A binder for this site on the DUF86 domain-containing protein from Methanomicrobiaceae has to cover a patch of methionine, leucine and valine side chains while accommodating the acidic and basic residues around it.

Target sequence: MLKSREIFLRHILDEMLFLHEYSSGITFDDLVGDEVLKRSFLRSIEVIGEAAKNIPLDYREKHPKLPWKDMAGMRNRLIHAYFSVDWEIVWNVVSDEIPSFIPIIRQLIDSCNNHNFTKPENNR

Starting minibinder, 65 residues: SANPPGKSFYRLFRSRLRQELRKALEAAKSDEEREEVLREFLEEFPDSKEEVEELYREILAEMAQ

Co-folded model of the target and the binder:
């Protein structure tokens, strides 16, 4: 359903906006020293993964500018072992890649709303 | 400007996958159990079959050393 796909795209966007907001203005050392922030970032990545899994594969294949396969894999058991996580990689995802994904997700959400509408030319 | 999209995300996924697969393989007590672990991971990550199979072989080789 197009409506349910938009919902999952909005869940992805919400979590990416959280990651961007709370990684802005801090350093890698700030992240590593903040137990709450580390757990919050993993939770957001997990929610992104769960939402990405629910987007149909054929849709994901049409939009290859996002790493759908890798996003959809970051759920359940891959997030569970908090203490073995490589925080440098998490930091690079959050600080480098997430900001570049946000405008792409916004465009996908906009296309769910706009491309199926044509302006009626014959409003008699 | 030239950063390939999702490179760090892929590294995160692969790193986590490797750690979880190794943990499951180290807990397995027989070749049959290790094959079952492989089947479970292939079912859970169907879009990543090549990565799962590659990591499986690498981890088994490391465990044999």
């Amino acid at each position: 359903m197009l409506k349910s796909r938009e919902i999952f795209l909005r869940h992805i966007l919400d979590e990416m906006l959280f990651l961007h907001e709370y990684s802005s203005g801090i350093t890698f050392d700030d992240l590593v020293g903040d137990e709450v922030l580390k757990r919050s970032f993993l939770r957001s990545i997990e929610v992104i993964g769960e939402a990405a899994k629910n987007i149909p594969l054929d849709y994901r294949e049409k939009h290859p500018k996002l790493p759908w396969k890798d996003m959809a894999g970051m759920r359940n058991r891959l997030i569970h072992a908090y203490f073995s996580v490589d925080w440098e990689i998490v930091w690079n995802v959050v600080s480098d890649e997430i900001p570049s994904f946000i405008p792409i997700i916004r465009q996908l959400i906009d296309s769910c709303n706009n491309h199926n509408f044509t302006k009626p030319e014959n409003n008699r | 400007s030239a950063n390939p999209p999702g490179k760090s995300f892929y590294r995160l996924f692969r790193s986590r996958l490797r750690q979880e697969l190794r943990k499951a393989l180290e807990a397995a007590k027989s070749d049959e159990e290790r094959e079952e672990v492989l089947r479970e991971f292939l079912e859970e990550f169907p879009d990543s079959k090549e990565e799962v199979e590659e990591l499986y072989r690498e981890i088994l080789a490391e465990m044999a050393q």

All structures and binding changes here were computed, and none was measured at the bench.

The binder's first helix laid Phe9, Leu12, Phe13 and Arg16 across the patch around target Met74, Leu78 and Val93, with its opening backbone hydrogen-bonded to target Glu97. Binder residues 41 to 51 faced target Arg60, Lys69, Arg75 and Arg77. Each round was built on and compared with the best design so far, the template.

Round 1, Ser15His/Arg16Met/Asp47Glu, gave a predicted gain and became the template. His15 reached further than serine, hydrogen-bonding to the target's Ser84 backbone and resting against Asp86. Met16 gave up arginine's hydrogen bonds but kept target Met74, Leu78 and Val85 and added Ala81, a plausible match for a flexible, nonpolar chain. Glu47, in the loop after helix 2, retained the salt bridge to target Arg60. No single mutation could be credited.

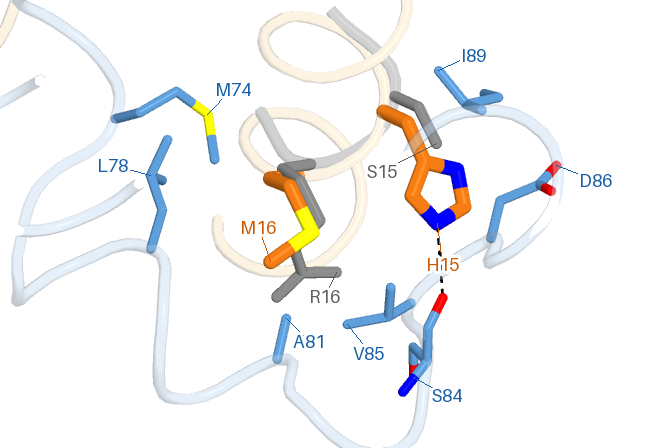
Arg16Met and Ser15His near target Met74, Leu78 and Ser84, with old side chains gray, new ones orange and target residues blue. Each close-up shows one of several predicted models, with close polar atoms joined by dashes; the text follows the consensus of the predictions, so the two can differ.

In round 2, Asn3Ser/Phe9Lys/Glu20Tyr was predicted to bind far worse. The variant could not be placed reliably, leaving no new contacts to interpret. Phe9 had nestled among target Pro67, Met71, Met74 and Val93, so the cost of burying a charge is a reasonable suspect, though the other mutations may have contributed.

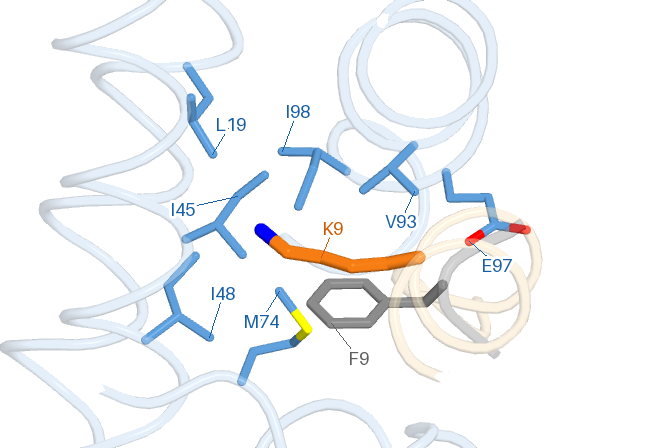
Phe9Lys overlaid on the template's pose, near target Ile45, Met74, Val93 and Glu97.

Ser8Pro/Glu44Asp left predicted binding about the same in round 3 and was not kept. Proline has no amide hydrogen to donate, and the backbone bonds from binder residues 6 to 8 to target Glu97 disappeared. Asp44, ending helix 2, kept a salt bridge to target Arg77 but lost the one to Arg75. Those contacts appeared dispensable here.

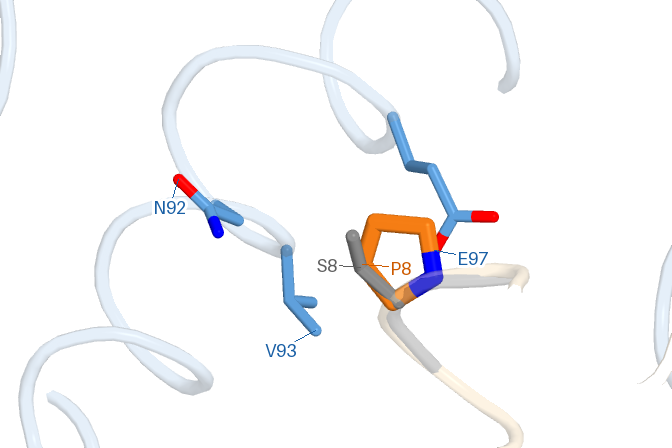
Ser8Pro beside target Asn92, Val93 and Glu97.

Round 4 tried Phe13Lys/Met16Tyr/Leu17Phe, a predicted loss. Lys13 formed a salt bridge with target Asp70 but let go of Leu78, Tyr16 lost target Val85, and Phe17 reached target Gly73. The new ion pair probably did not repay the disturbed nonpolar packing in the middle of helix 1.

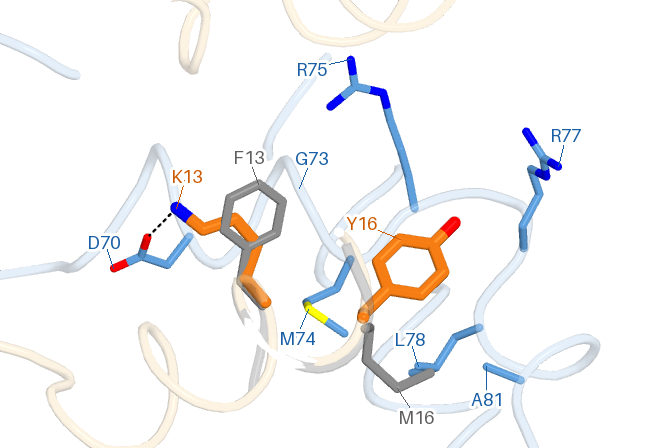
Met16Tyr and Phe13Lys with target Asp70, Met74, Leu78 and Ala81.

With Ser8Leu/Phe9Tyr/His15Ser, round 5 brought no real predicted change, and the template stayed. Leu8 touched the same target residues as serine had, while Tyr9 traded target Met74 for Phe101. Ser15 lost the bond to the target's Ser84 backbone, but binder Gln19 picked it up, perhaps compensating.

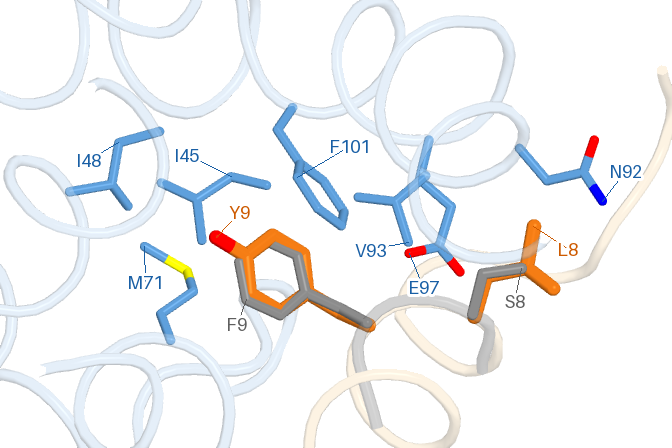
Phe9Tyr and Ser8Leu among target Met71, Val93, Glu97 and Phe101.

Met16Phe/Glu44Lys/Glu47Gln was predicted to bind worse in round 6. Lys44 replaced salt bridges to target Arg75 and Arg77 with a positive charge close to Arg77, and Gln47 offered target Arg60 a hydrogen bond in place of an ion pair. Phe16 also lost target Met74. Both charge and shape may have suffered.

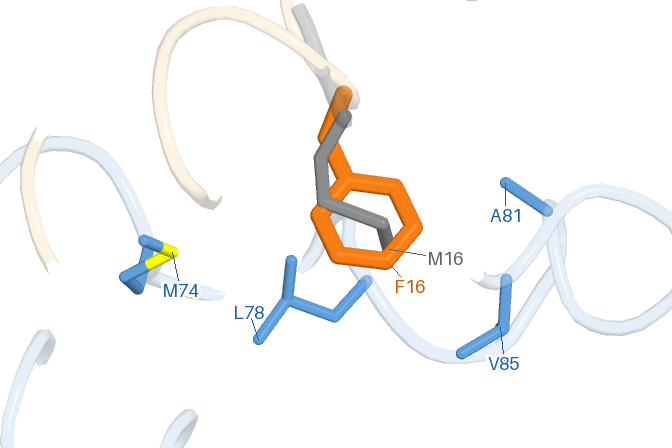
Met16Phe against target Met74, Leu78, Ala81 and Val85.

Round 7, Ser8Gly/Phe9Met/Gln19Ala, was predicted to bind about as well as the template and was set aside. Gly8 shed its packing but kept the backbone bond to target Glu97, Met9 covered most of what phenylalanine had, and Ala19 only grazed target Ser84. Position 9 apparently did not require a ring.

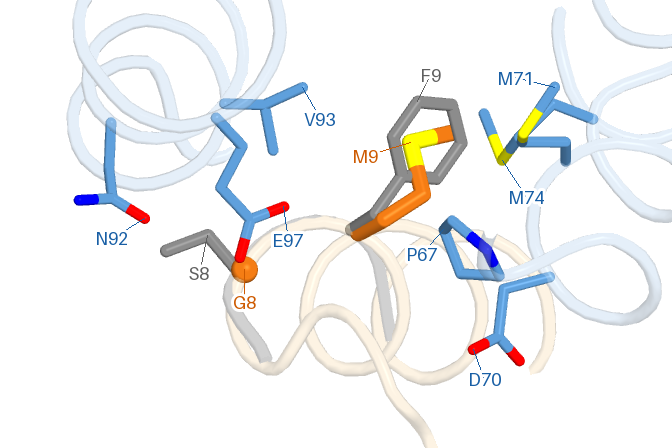
Phe9Met and Ser8Gly near target Pro67, Met71, Met74 and Glu97.

Arg11His/Leu17Ile/Lys23Leu produced a large predicted loss in round 8. His11 still lay against target Ile89, and positions 17 and 23 gave up only marginal contacts with target Leu78 and His80. These local changes explain little, although binder Phe13 and Glu20 both lost target Leu78, which suggests that helix 1 sat differently.

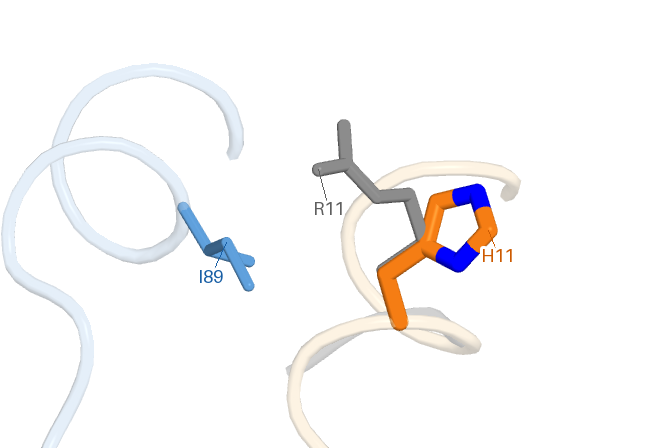
Arg11His next to target Ile89.

In round 9, Ser8His/Phe9Met/Glu44Asp made little difference to predicted binding and was not adopted. His8 preserved serine's contacts, Met9 retained all of phenylalanine's partners except target Met74, and Asp44 again paired with target Arg77. A shorter acid at 44 seemed acceptable.

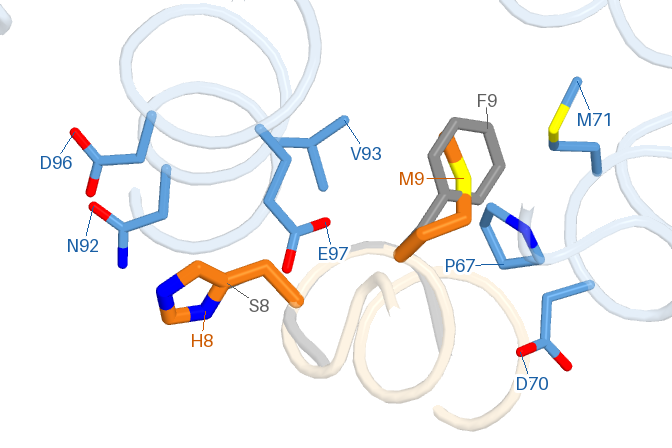
Phe9Met and Ser8His with target Pro67, Met71, Asn92 and Glu97.

Round 10 introduced His15Lys/Met16Phe/Glu47Tyr, and the predicted loss was large. Lys15 exchanged the bond to the target's Ser84 backbone for a salt bridge with Asp86. Phe16 touched target Arg77 while losing Met74 and Val85, and Tyr47 leaned on target Leu57 with no bridge to Arg60. As in round 4, a new ion pair seemingly could not offset the other changes.

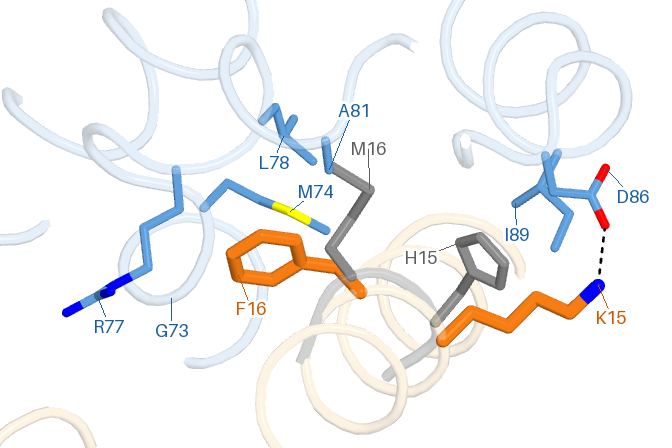
Met16Phe and His15Lys near target Met74, Arg77, Leu78 and Asp86.

Met16Arg/Glu44Asp/Glu47Asp, in round 11, was predicted to bind much worse. The restored Arg16 bonded to the target's Leu78 backbone but lacked methionine's contacts with Met74 and Ala81. Asp47 kept target Arg60 and lost Lys69, while Asp44 lost its bridge to target Arg75. Since Asp44 had been tolerated twice, the reversions at 16 and 47 were the likelier causes.

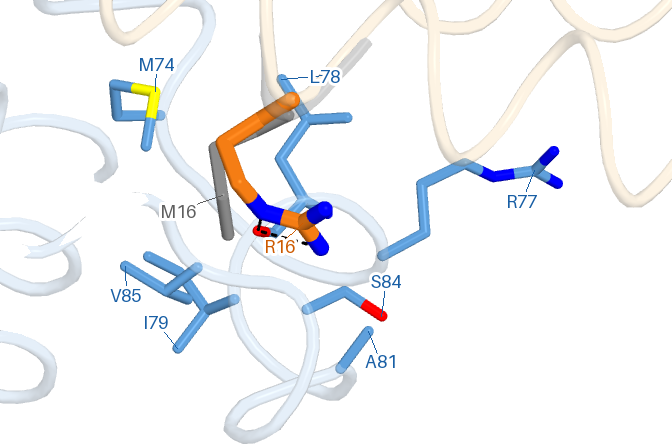
Met16Arg among target Met74, Leu78, Ala81 and Val85.

For round 12, Phe13Asn/Glu44Val/Phe45Val, the result was a large predicted loss. Both phenylalanines had covered target Leu78, and neither replacement did. Asn13 hydrogen-bonded to target Asp70 and Arg77, while Val44 kept its backbone bond to target Arg75 but could form no salt bridges. Removing two rings and an acid probably left this side of the patch poorly matched.

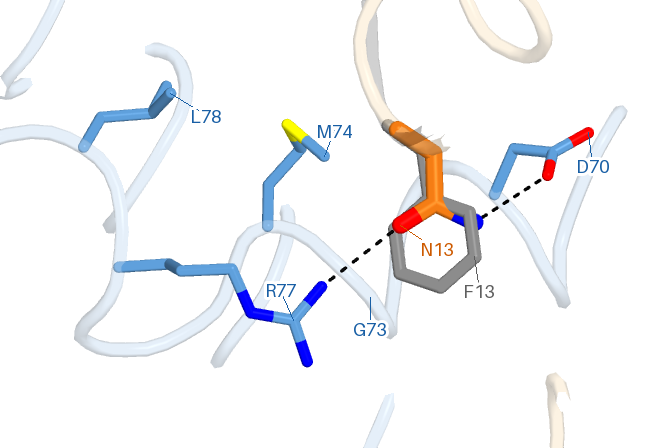
Phe13Asn with target Asp70, Met74, Arg77 and Leu78.

Round 13 paired Glu47Asp/Glu51Phe and gave a predicted loss. The shorter Asp47 no longer bridged to target Arg60, and Phe51, on helix 3, had no lasting contact where glutamate had paired with target Lys69. This suggested that the basic rim rewards acids long enough to reach it.

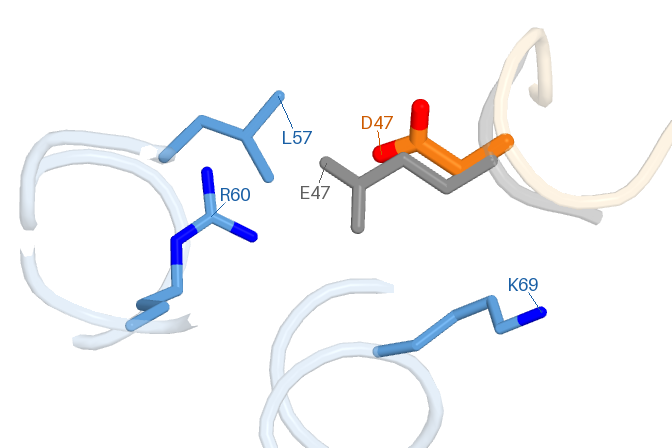
Glu47Asp beside target Leu57, Arg60 and Lys69.

Lys7Pro/Phe9Met was predicted to bind better in round 14, and both mutations entered the template. Binder residues 6 and 7 lost their backbone bonds to target Glu97, but Pro5 now settled against target Lys65, Leu66 and Pro67. Met9 kept most of phenylalanine's contacts. Because Met9 had appeared in two neutral rounds, Pro7 may have made the difference by shaping the loop leading into helix 1, though it was never tested alone.

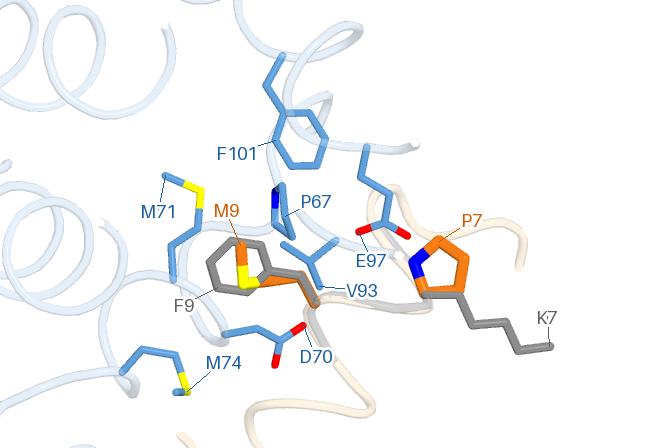
Phe9Met and Lys7Pro near target Pro67, Met71, Val93 and Glu97.

Round 15, Phe13Asn/Met16Phe/Phe45Glu, came out as a large predicted loss. All three positions lost contact with target Leu78. Asn13 hydrogen-bonded to target Asp70, and Glu45 paired with target Arg75 and Arg77, but these polar contacts were apparently a poor substitute for covering the leucine.

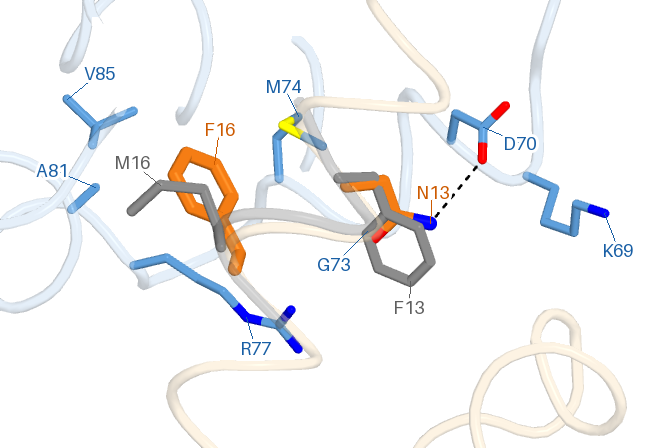
Phe13Asn and Met16Phe with target Asp70, Met74, Arg77 and Val85.

Ser8His/Tyr10Thr held predicted binding roughly level in round 16, so the template stood. His8 lost serine's side-chain bond to target Glu97 but kept the backbone one. Thr10 stayed against target Asp70 and added a hydrogen bond, which suggested that the tyrosine ring was replaceable.

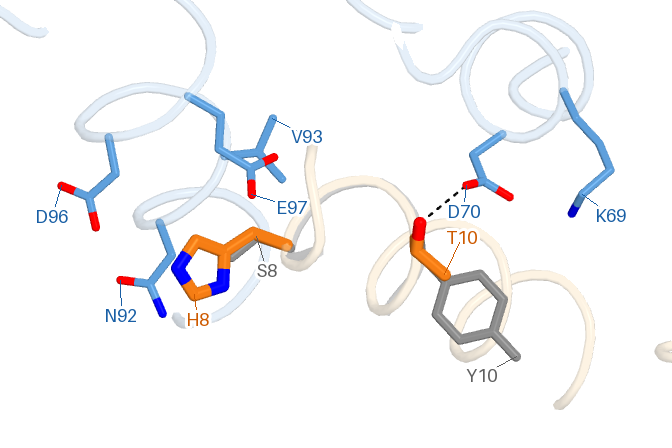
Ser8His and Tyr10Thr beside target Asp70, Asn92 and Glu97.

In round 17, Pro4Gly/Ser8Gly/Ala24Glu yielded a predicted gain and was carried forward. Alanine at 24 had made no lasting contact, whereas glutamate reached from helix 1 to form a salt bridge with target Arg77. Gly4 stayed off the target, and Gly8 kept only its backbone bond to target Glu97. New hydrogen bonds also linked binder Ser1 to target Asp70 and binder Glu20 to target His80. The added acid is an appealing explanation, but a more flexible N-terminus could have helped too.

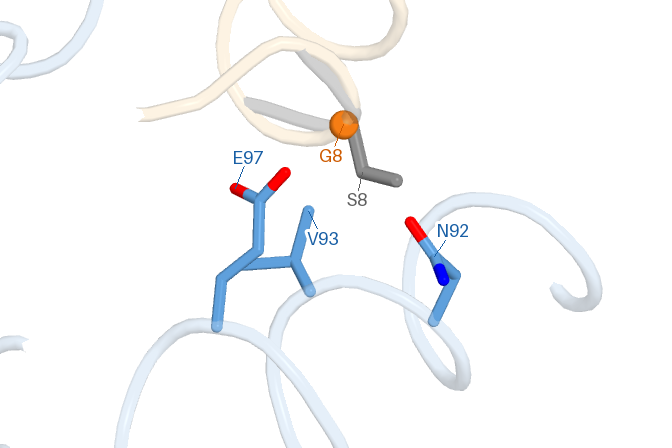
Ser8Gly next to target Asn92, Val93 and Glu97.

Round 18's Tyr10Phe/His15Thr/Phe45Asn was predicted to bind worse. Phe10 still touched target Asp70, but Thr15 lost target Ser84 and Asp86. Asn45 made a hydrogen bond to target Arg77 where the ring had covered Gly73, Arg77 and Leu78. Binder Leu12, Phe13 and Met16 also lost some packing, consistent with a loosened central patch.

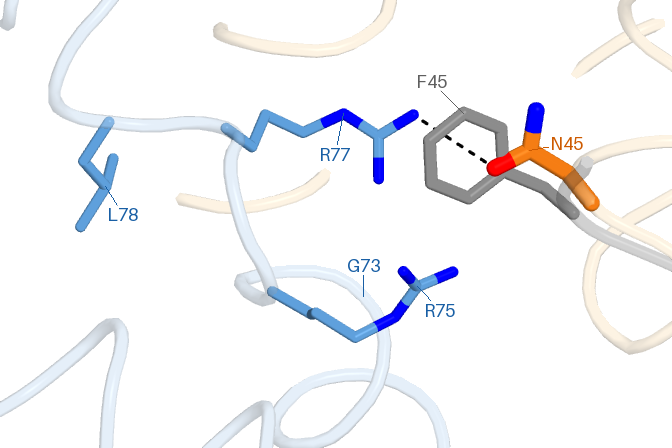
Phe45Asn among target Gly73, Arg75, Arg77 and Leu78.

Arg11Phe/Glu47Asp led to a predicted loss in round 19. Phe11 only brushed target Ile89, where arginine's long chain had rested, and Asp47 lost the salt bridge to target Arg60. Either could account for the result, and a new bridge from binder Glu44 to target Arg77 evidently did not make up for them.

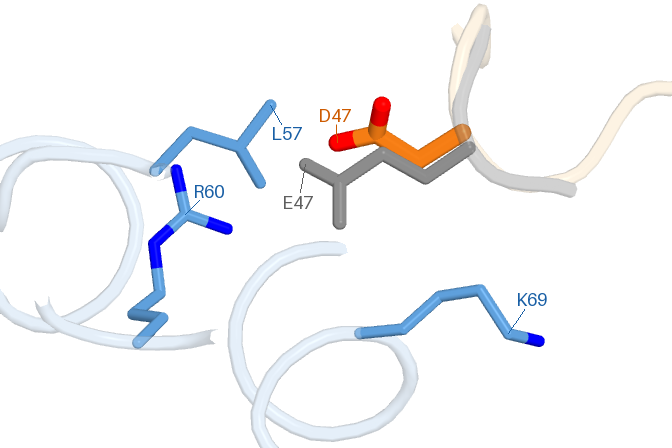
Glu47Asp with target Leu57, Arg60 and Lys69.

The best design was the round 17 template, carrying Pro4Gly/Lys7Pro/Ser8Gly/Phe9Met/Ser15His/Arg16Met/Ala24Glu/Asp47Glu. It was predicted to bind far better than the start, with a confidently modelled interface.

Final sequence: SANGPGPGMYRLFRHMLRQELRKELEAAKSDEEREEVLREFLEEFPESKEEVEELYREILAEMAQ

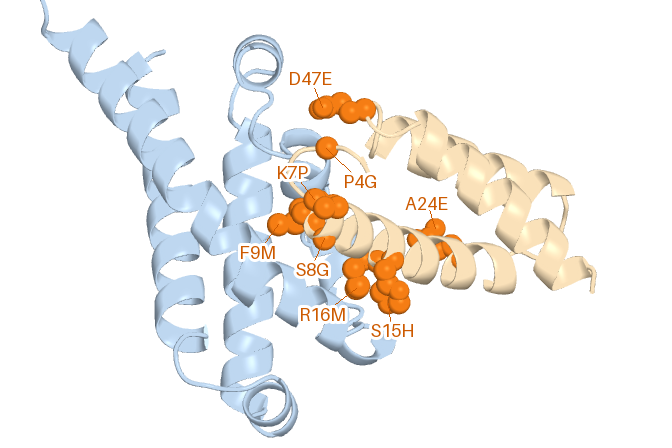
The final complex, with the target pale blue, the binder pale orange and side chains that differ from the start as orange spheres.

The predictions favored a nonpolar face on binder helix 1: methionine or an aromatic residue at 9, Leu12 (never varied), Phe13 and Met16, with loop residue Phe45 helping to cover target Leu78. Around that core they favored acids facing the basic rim, with Glu24 at target Arg77, either acid at 44, Glu47 at target Arg60 and Glu51 at target Lys69. His15 and Pro7 accompanied gains, while positions 8 and 10 looked permissive.

Because mutations came in groups, the warnings are also inferences. The predictions disfavored lysine at 9, polar or small replacements at 13 and 45, rings or arginine at 16, replacing Arg11 or Leu17, shortening Glu47 and removing the rim-facing acids. New salt bridges and hydrogen bonds never rescued a variant that had lost central nonpolar packing, so they are best added with that packing intact.